# Fitting a minibinder to a CopG family protein

The surface that the binder covered centred on one target helix, with small and hydrophobic side chains along its face and charged residues around its far end. The target was a ribbon-helix-helix protein of the CopG family from Xenorhabdus, and the binder was a helical protein of 91 residues. All structures here were modelled, so every effect on binding is a prediction rather than a measurement.

Target sequence: MTQDKHVRRSRLPRGMASKNPVMMRLSDDEYEELNVIAIRESRSMSSMARIIYLNAVKIALDGHVRCSNLPRRDRSKNKLVAMRLSNVELAELYLIAEREDRPISNMARILYLSSVENFR

Starting binder: MSLKKFKRLKMKFVSELVEVAEKLAKKGGSSSSEIEELFSEFFSIIQELYDIEEDLMEDEVDDDEEIEKLYKKADKKFKEAEKVLKKILSQ

The binder's first helix lay along target Val88, Ala91 and Leu95, while its second met target Asn87, Leu90 and Tyr94. Each mutant was made by replacing binder residues in the best design so far, and was compared with that design.

## The face of the target helix

Ala21Trp+Ser40Thr made predicted binding much weaker. Binder Ala21 had rested against target Val88, and binder Ser40 had hydrogen-bonded to target Asn20, but the mutant could not be placed reliably. Tryptophan may have been too bulky for the alanine's space, although neither replacement was tested alone.

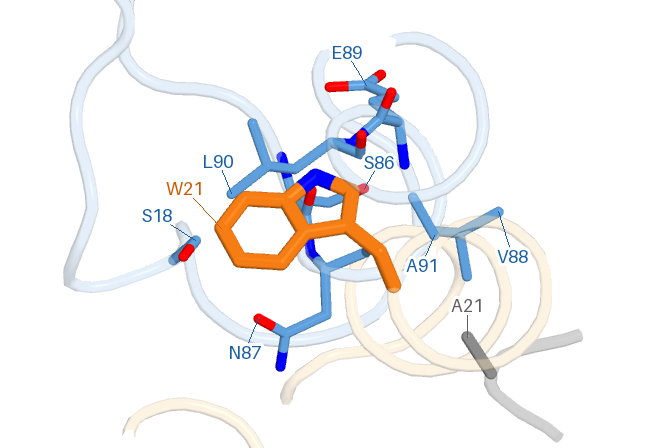
Ala21Trp is overlaid on the earlier pose near target Asn87, Val88 and Ala91, with the old side chain gray, the new one orange and target residues blue. These views use one predicted model apiece and draw its polar contacts as dashes; the text goes by what most predictions agree on, which may be fewer bonds.

With Gln47Asn, the modelled interaction was essentially unchanged. The shorter amide still hydrogen-bonded to target Tyr94, suggesting that either length could reach this partner. The starting design was retained.

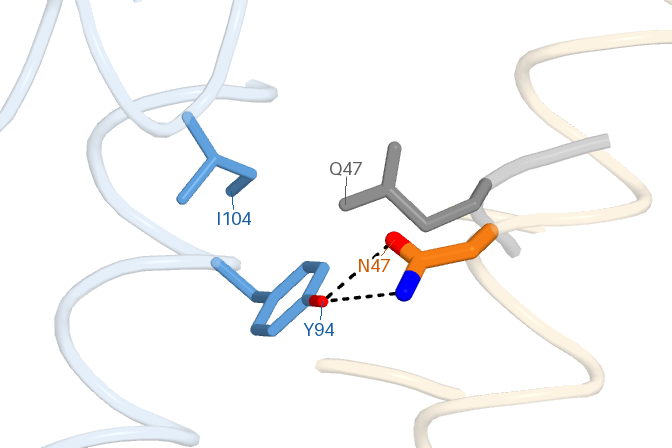
Gln47Asn is shown with target Tyr94 and Ile104.

Glu36Asp+Phe43Tyr was expected to hurt binding and was set aside. Binder residue 36 traded its hydrogen bond to target Asn87 for contact with target Gly15. The new tyrosine kept the ring's packing against target Leu90, Ala91 and Tyr94 and added hydrogen bonds to the target backbone at Asn87 and Ala91. The cost could have come from shortening the acid, burying a hydroxyl, or both.

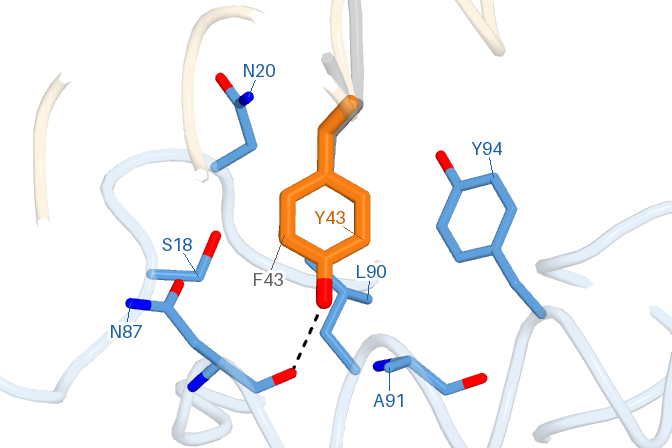
Phe43Tyr is shown among target Asn87, Leu90, Ala91 and Tyr94.

The modelled interaction got much weaker with Phe39Val+Phe43Leu. Both smaller side chains kept their partners, and the leucine also reached target Asn87, but the binder shifted. Its Lys10 and Met11 stopped packing against target Glu98, and Met11 also left target Arg99, while binder Val14 and Leu17 picked up target Glu98 and Leu95, respectively. One or both rings probably helped set the binder's position.

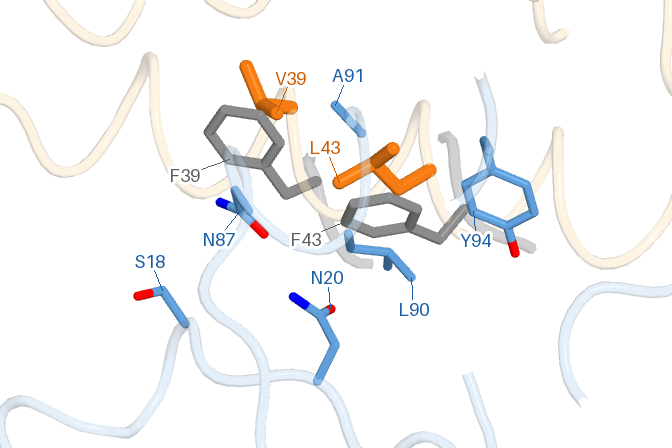
Phe39Val+Phe43Leu is shown facing target Asn87, Leu90, Ala91 and Tyr94.

For Glu36Pro, predicted binding was far weaker. The glutamate had hydrogen-bonded to target Asn87, and no dependable bound arrangement emerged for the mutant. Proline cannot make that side-chain bond and lacks a backbone amide hydrogen, so it may also have disturbed the binder's second helix.

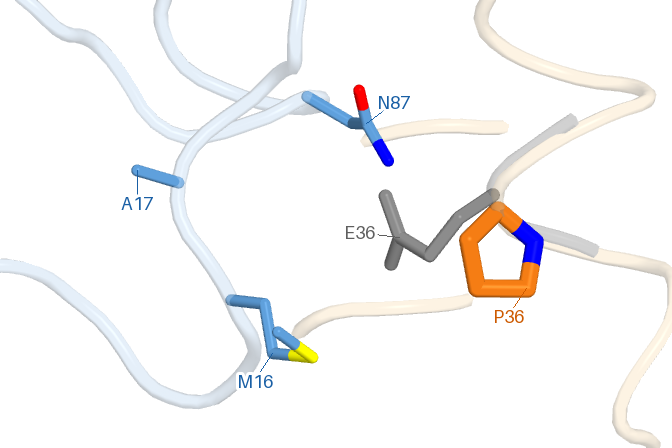
Glu36Pro is overlaid on the earlier pose beside target Met16, Ala17 and Asn87.

Leu17Ile+Lys69Arg made predicted binding stronger, and this mutant became the best design so far. Binder Leu17 had packed against target Ala91, which the isoleucine only grazed. Position 69, on the binder's third helix, had no lasting target contact before or after, and the salt bridge from binder Glu37 to target Lys19 disappeared. These contacts did not explain the gain, and neither replacement could be credited alone.

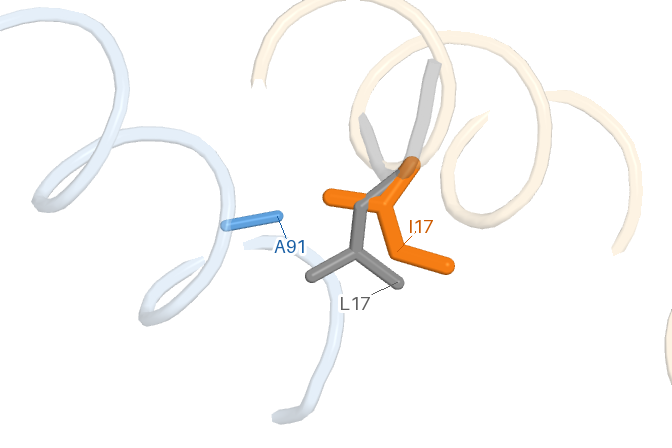
Leu17Ile is shown next to target Ala91.

## Along the binder's second helix

Glu54Ile was expected to hurt binding greatly. The glutamate had formed a salt bridge with target Arg73, and with isoleucine the binder's placement became uncertain. A hydrocarbon side chain was probably a poor match for this positively charged target loop.

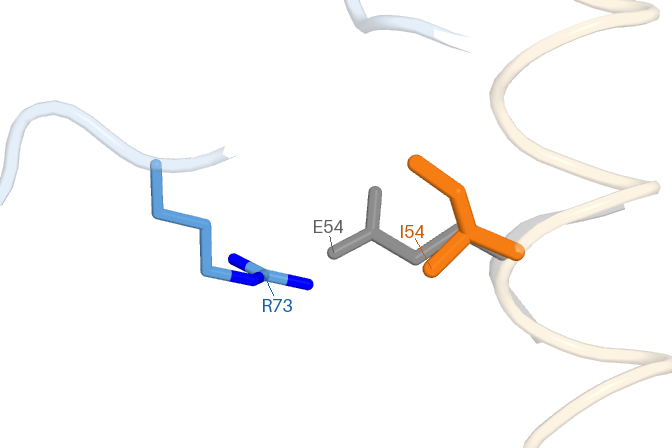
Glu54Ile is shown with target Arg73.

Phe39Ile left the modelled interaction much weaker. Isoleucine still lay against target Asn87, but the binder's first helix lost packing between Lys10 and target Glu98, Met11 and target Arg99, and Val14 and target Leu95. As with the earlier mutant containing valine here, this suggested that the ring supported the fit well beyond its immediate partner.

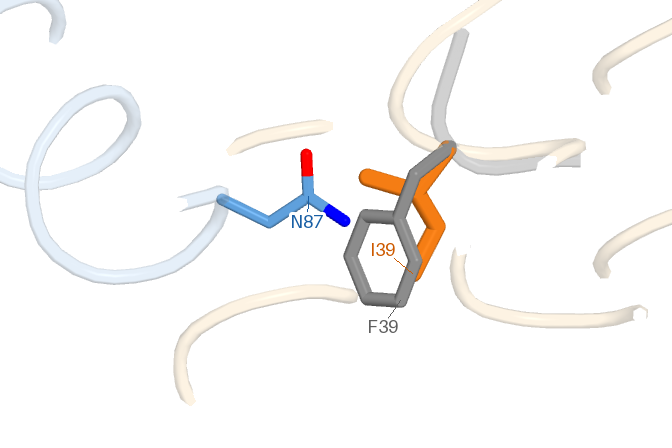
Phe39Ile is shown against target Asn87.

With Tyr50Ala, predicted binding was much stronger, and the replacement was carried forward. The tyrosine had packed against target Tyr94 and hydrogen-bonded to target Glu98, whereas alanine made no persistent contact. Elsewhere, binder Glu54 gained a salt bridge to target Arg72. Removing the large ring may have let the helix settle more favorably, outweighing the contacts given up.

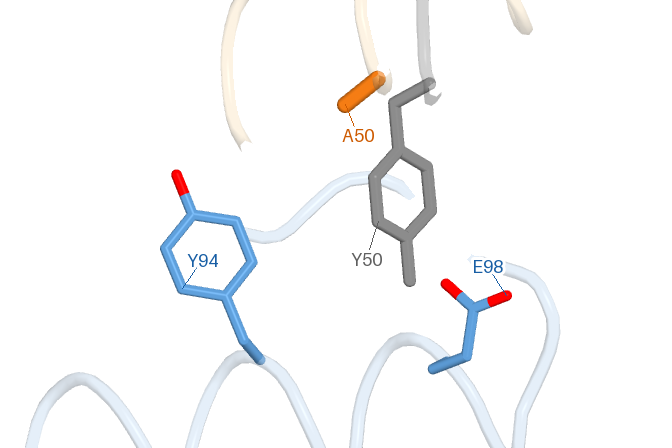
Tyr50Ala is shown with target Tyr94 and Glu98.

## Along the binder's first helix

The modelled interaction became far weaker with Met11Glu. Methionine had lain against target Glu98 and Arg99, while the new glutamate touched only Glu98. A flexible hydrophobic side chain can cover the carbon stems of charged residues, and exchanging it for an acid beside another acid probably added repulsion.

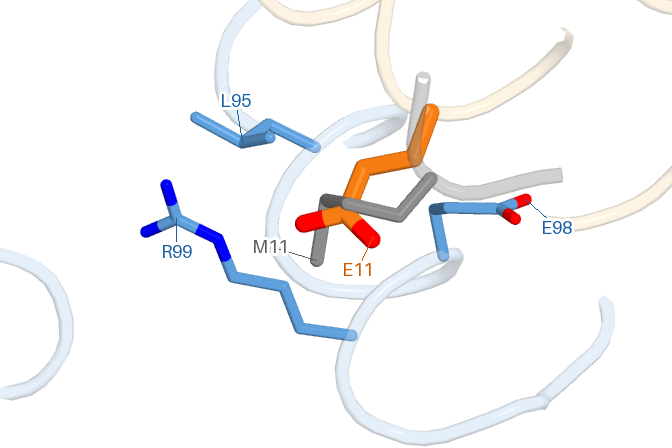
Met11Glu is shown near target Leu95, Glu98 and Arg99.

Ala25Val was expected neither to help nor to hurt appreciably, and was not kept. Alanine had only brushed target Arg14 and Val88, while valine packed against Val88. The fuller contact at this edge apparently added little.

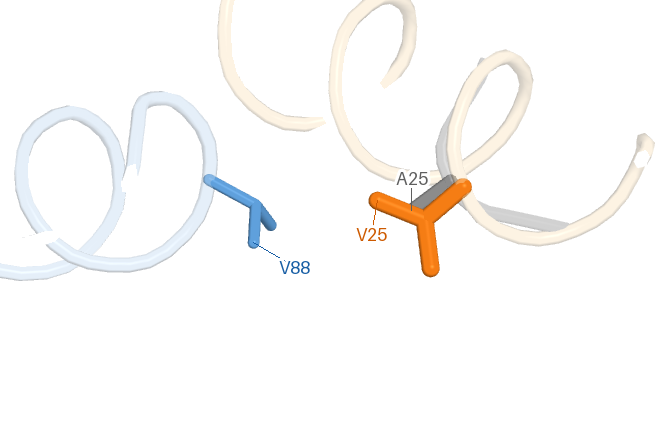
Ala25Val is shown beside target Val88.

## The central patch and the surrounding loops

Phe43Val+Glu54Arg gave much weaker predicted binding. The phenylalanine had by now spanned target Asn87, Leu90, Ala91 and Tyr94, but valine reached only Leu90. Reversing the charge at binder position 54 removed the salt bridge to target Arg72, and the binder moved on the surface. Either loss could have accounted for the result.

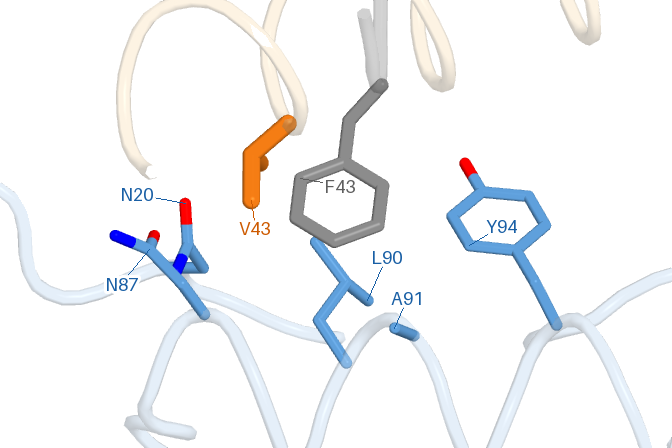
Phe43Val is shown among target Asn87, Leu90, Ala91 and Tyr94.

Ile17Val+Glu58Asp was expected to hurt binding severely. Valine lost the isoleucine's light touch on target Ala91, and aspartate lost the salt bridge that Glu58, in a binder loop, had made with target Arg73. A new backbone hydrogen bond between binder Glu36 and target Asn87 did not compensate. Each replacement removed one carbon, so lost reach was plausible at either site.

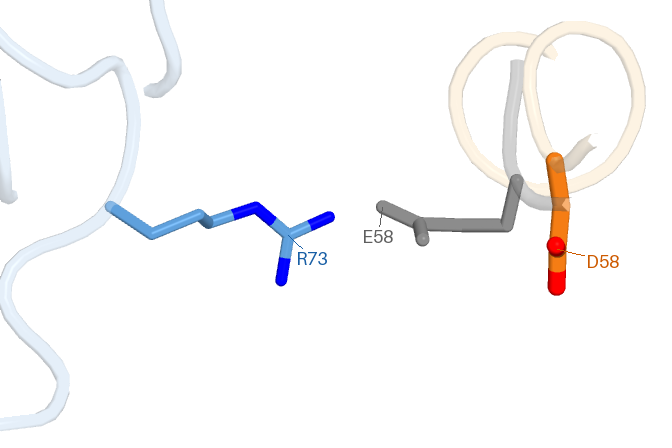
Glu58Asp is shown with target Arg73.

For Ser30Tyr, the modelled interaction got much weaker. The serine sat in a binder loop without a regular target partner, yet the mutant had no trustworthy placement. Lost contacts could not explain this, though a bulky ring may have disturbed the turn between helices.

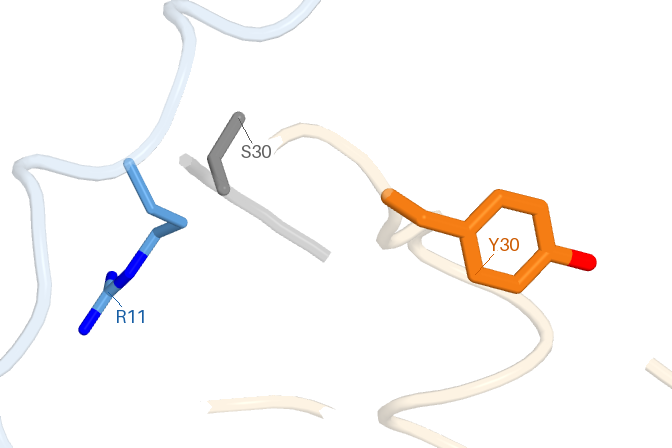
Ser30Tyr is overlaid on the earlier pose near target Arg11.

Met11Ala+Phe43Val made predicted binding far weaker and left the bound arrangement uncertain. The methionine had covered target Glu98 and Arg99, and the phenylalanine had covered the patch around target Leu90 and Ala91. Trimming both probably removed too much packing surface, although their separate shares were unknown.

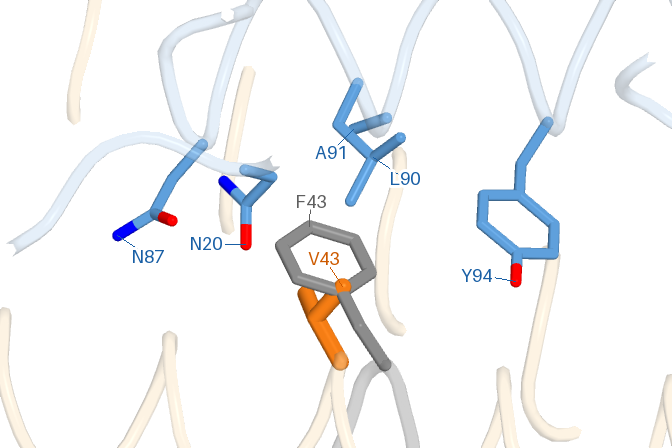
Phe43Val is shown with target Asn20, Asn87, Leu90, Ala91 and Tyr94.

With Glu36Arg, predicted binding was weaker. The hydrogen bond to target Asn87 gave way to packing against target Ser18. The aspartate and proline mutants had not shown that bond either, which suggested that glutamate offered a suitable length and hydrogen-bond acceptor for this spot.

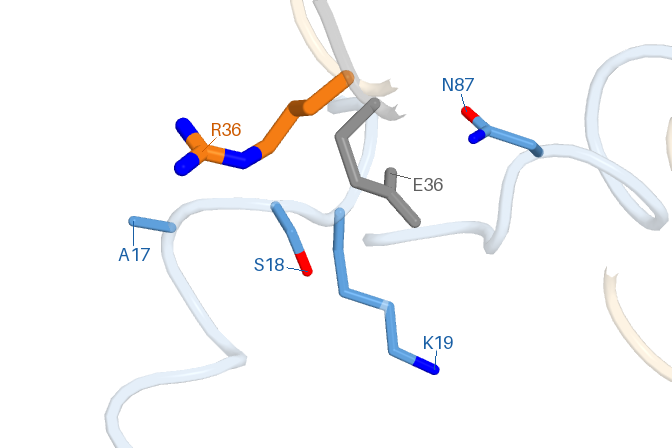
Glu36Arg is shown near target Ala17, Ser18, Lys19 and Asn87.

## The interface as a whole

The best design overall carried Leu17Ile+Tyr50Ala+Lys69Arg, and its predicted binding was much stronger than that of the starting design.

Final binder: MSLKKFKRLKMKFVSEIVEVAEKLAKKGGSSSSEIEELFSEFFSIIQELADIEEDLMEDEVDDDEEIERLYKKADKKFKEAEKVLKKILSQ

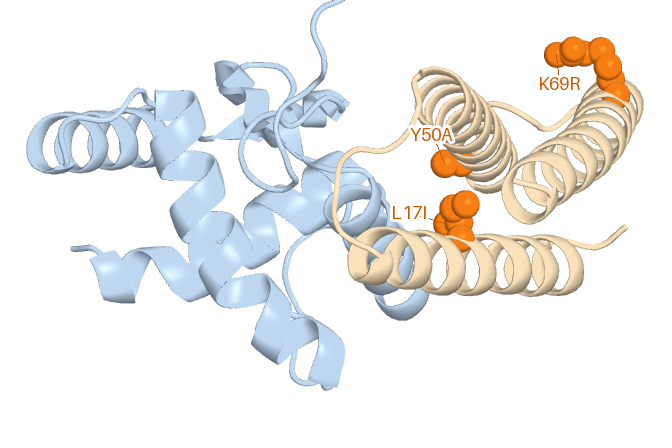
The final complex is shown with the target pale blue, the binder pale orange and the side chains of Leu17Ile+Tyr50Ala+Lys69Arg as orange spheres.

The predictions favored broad hydrophobic cover of the target helix. Binder Phe43 lay over target Leu90, Ala91 and Tyr94, binder Phe39 against target Asn87, and binder Met11 across target Glu98 and Arg99. The binder's Val14, Val18, Ala21 and Ile46 completed this face. At binder position 50, a small alanine was strongly preferred to tyrosine despite the ring's contacts. Binder Ile17 and Arg69 were supported only as a pair.

Around that core, the models favored glutamate at binder position 36 for target Asn87, and glutamates at binder positions 54 and 58 for target Arg72 and Arg73, although position 58 was never changed alone. Either amide served at binder position 47. Binder Lys7 and Lys10 paired with target Asp101 and Glu98 but were not varied.

The predictions argued against swapping the central rings for smaller branched side chains, placing an acid at binder position 11, or removing the one at 54. They also disfavored proline at binder position 36 and tyrosine in the loop at 30.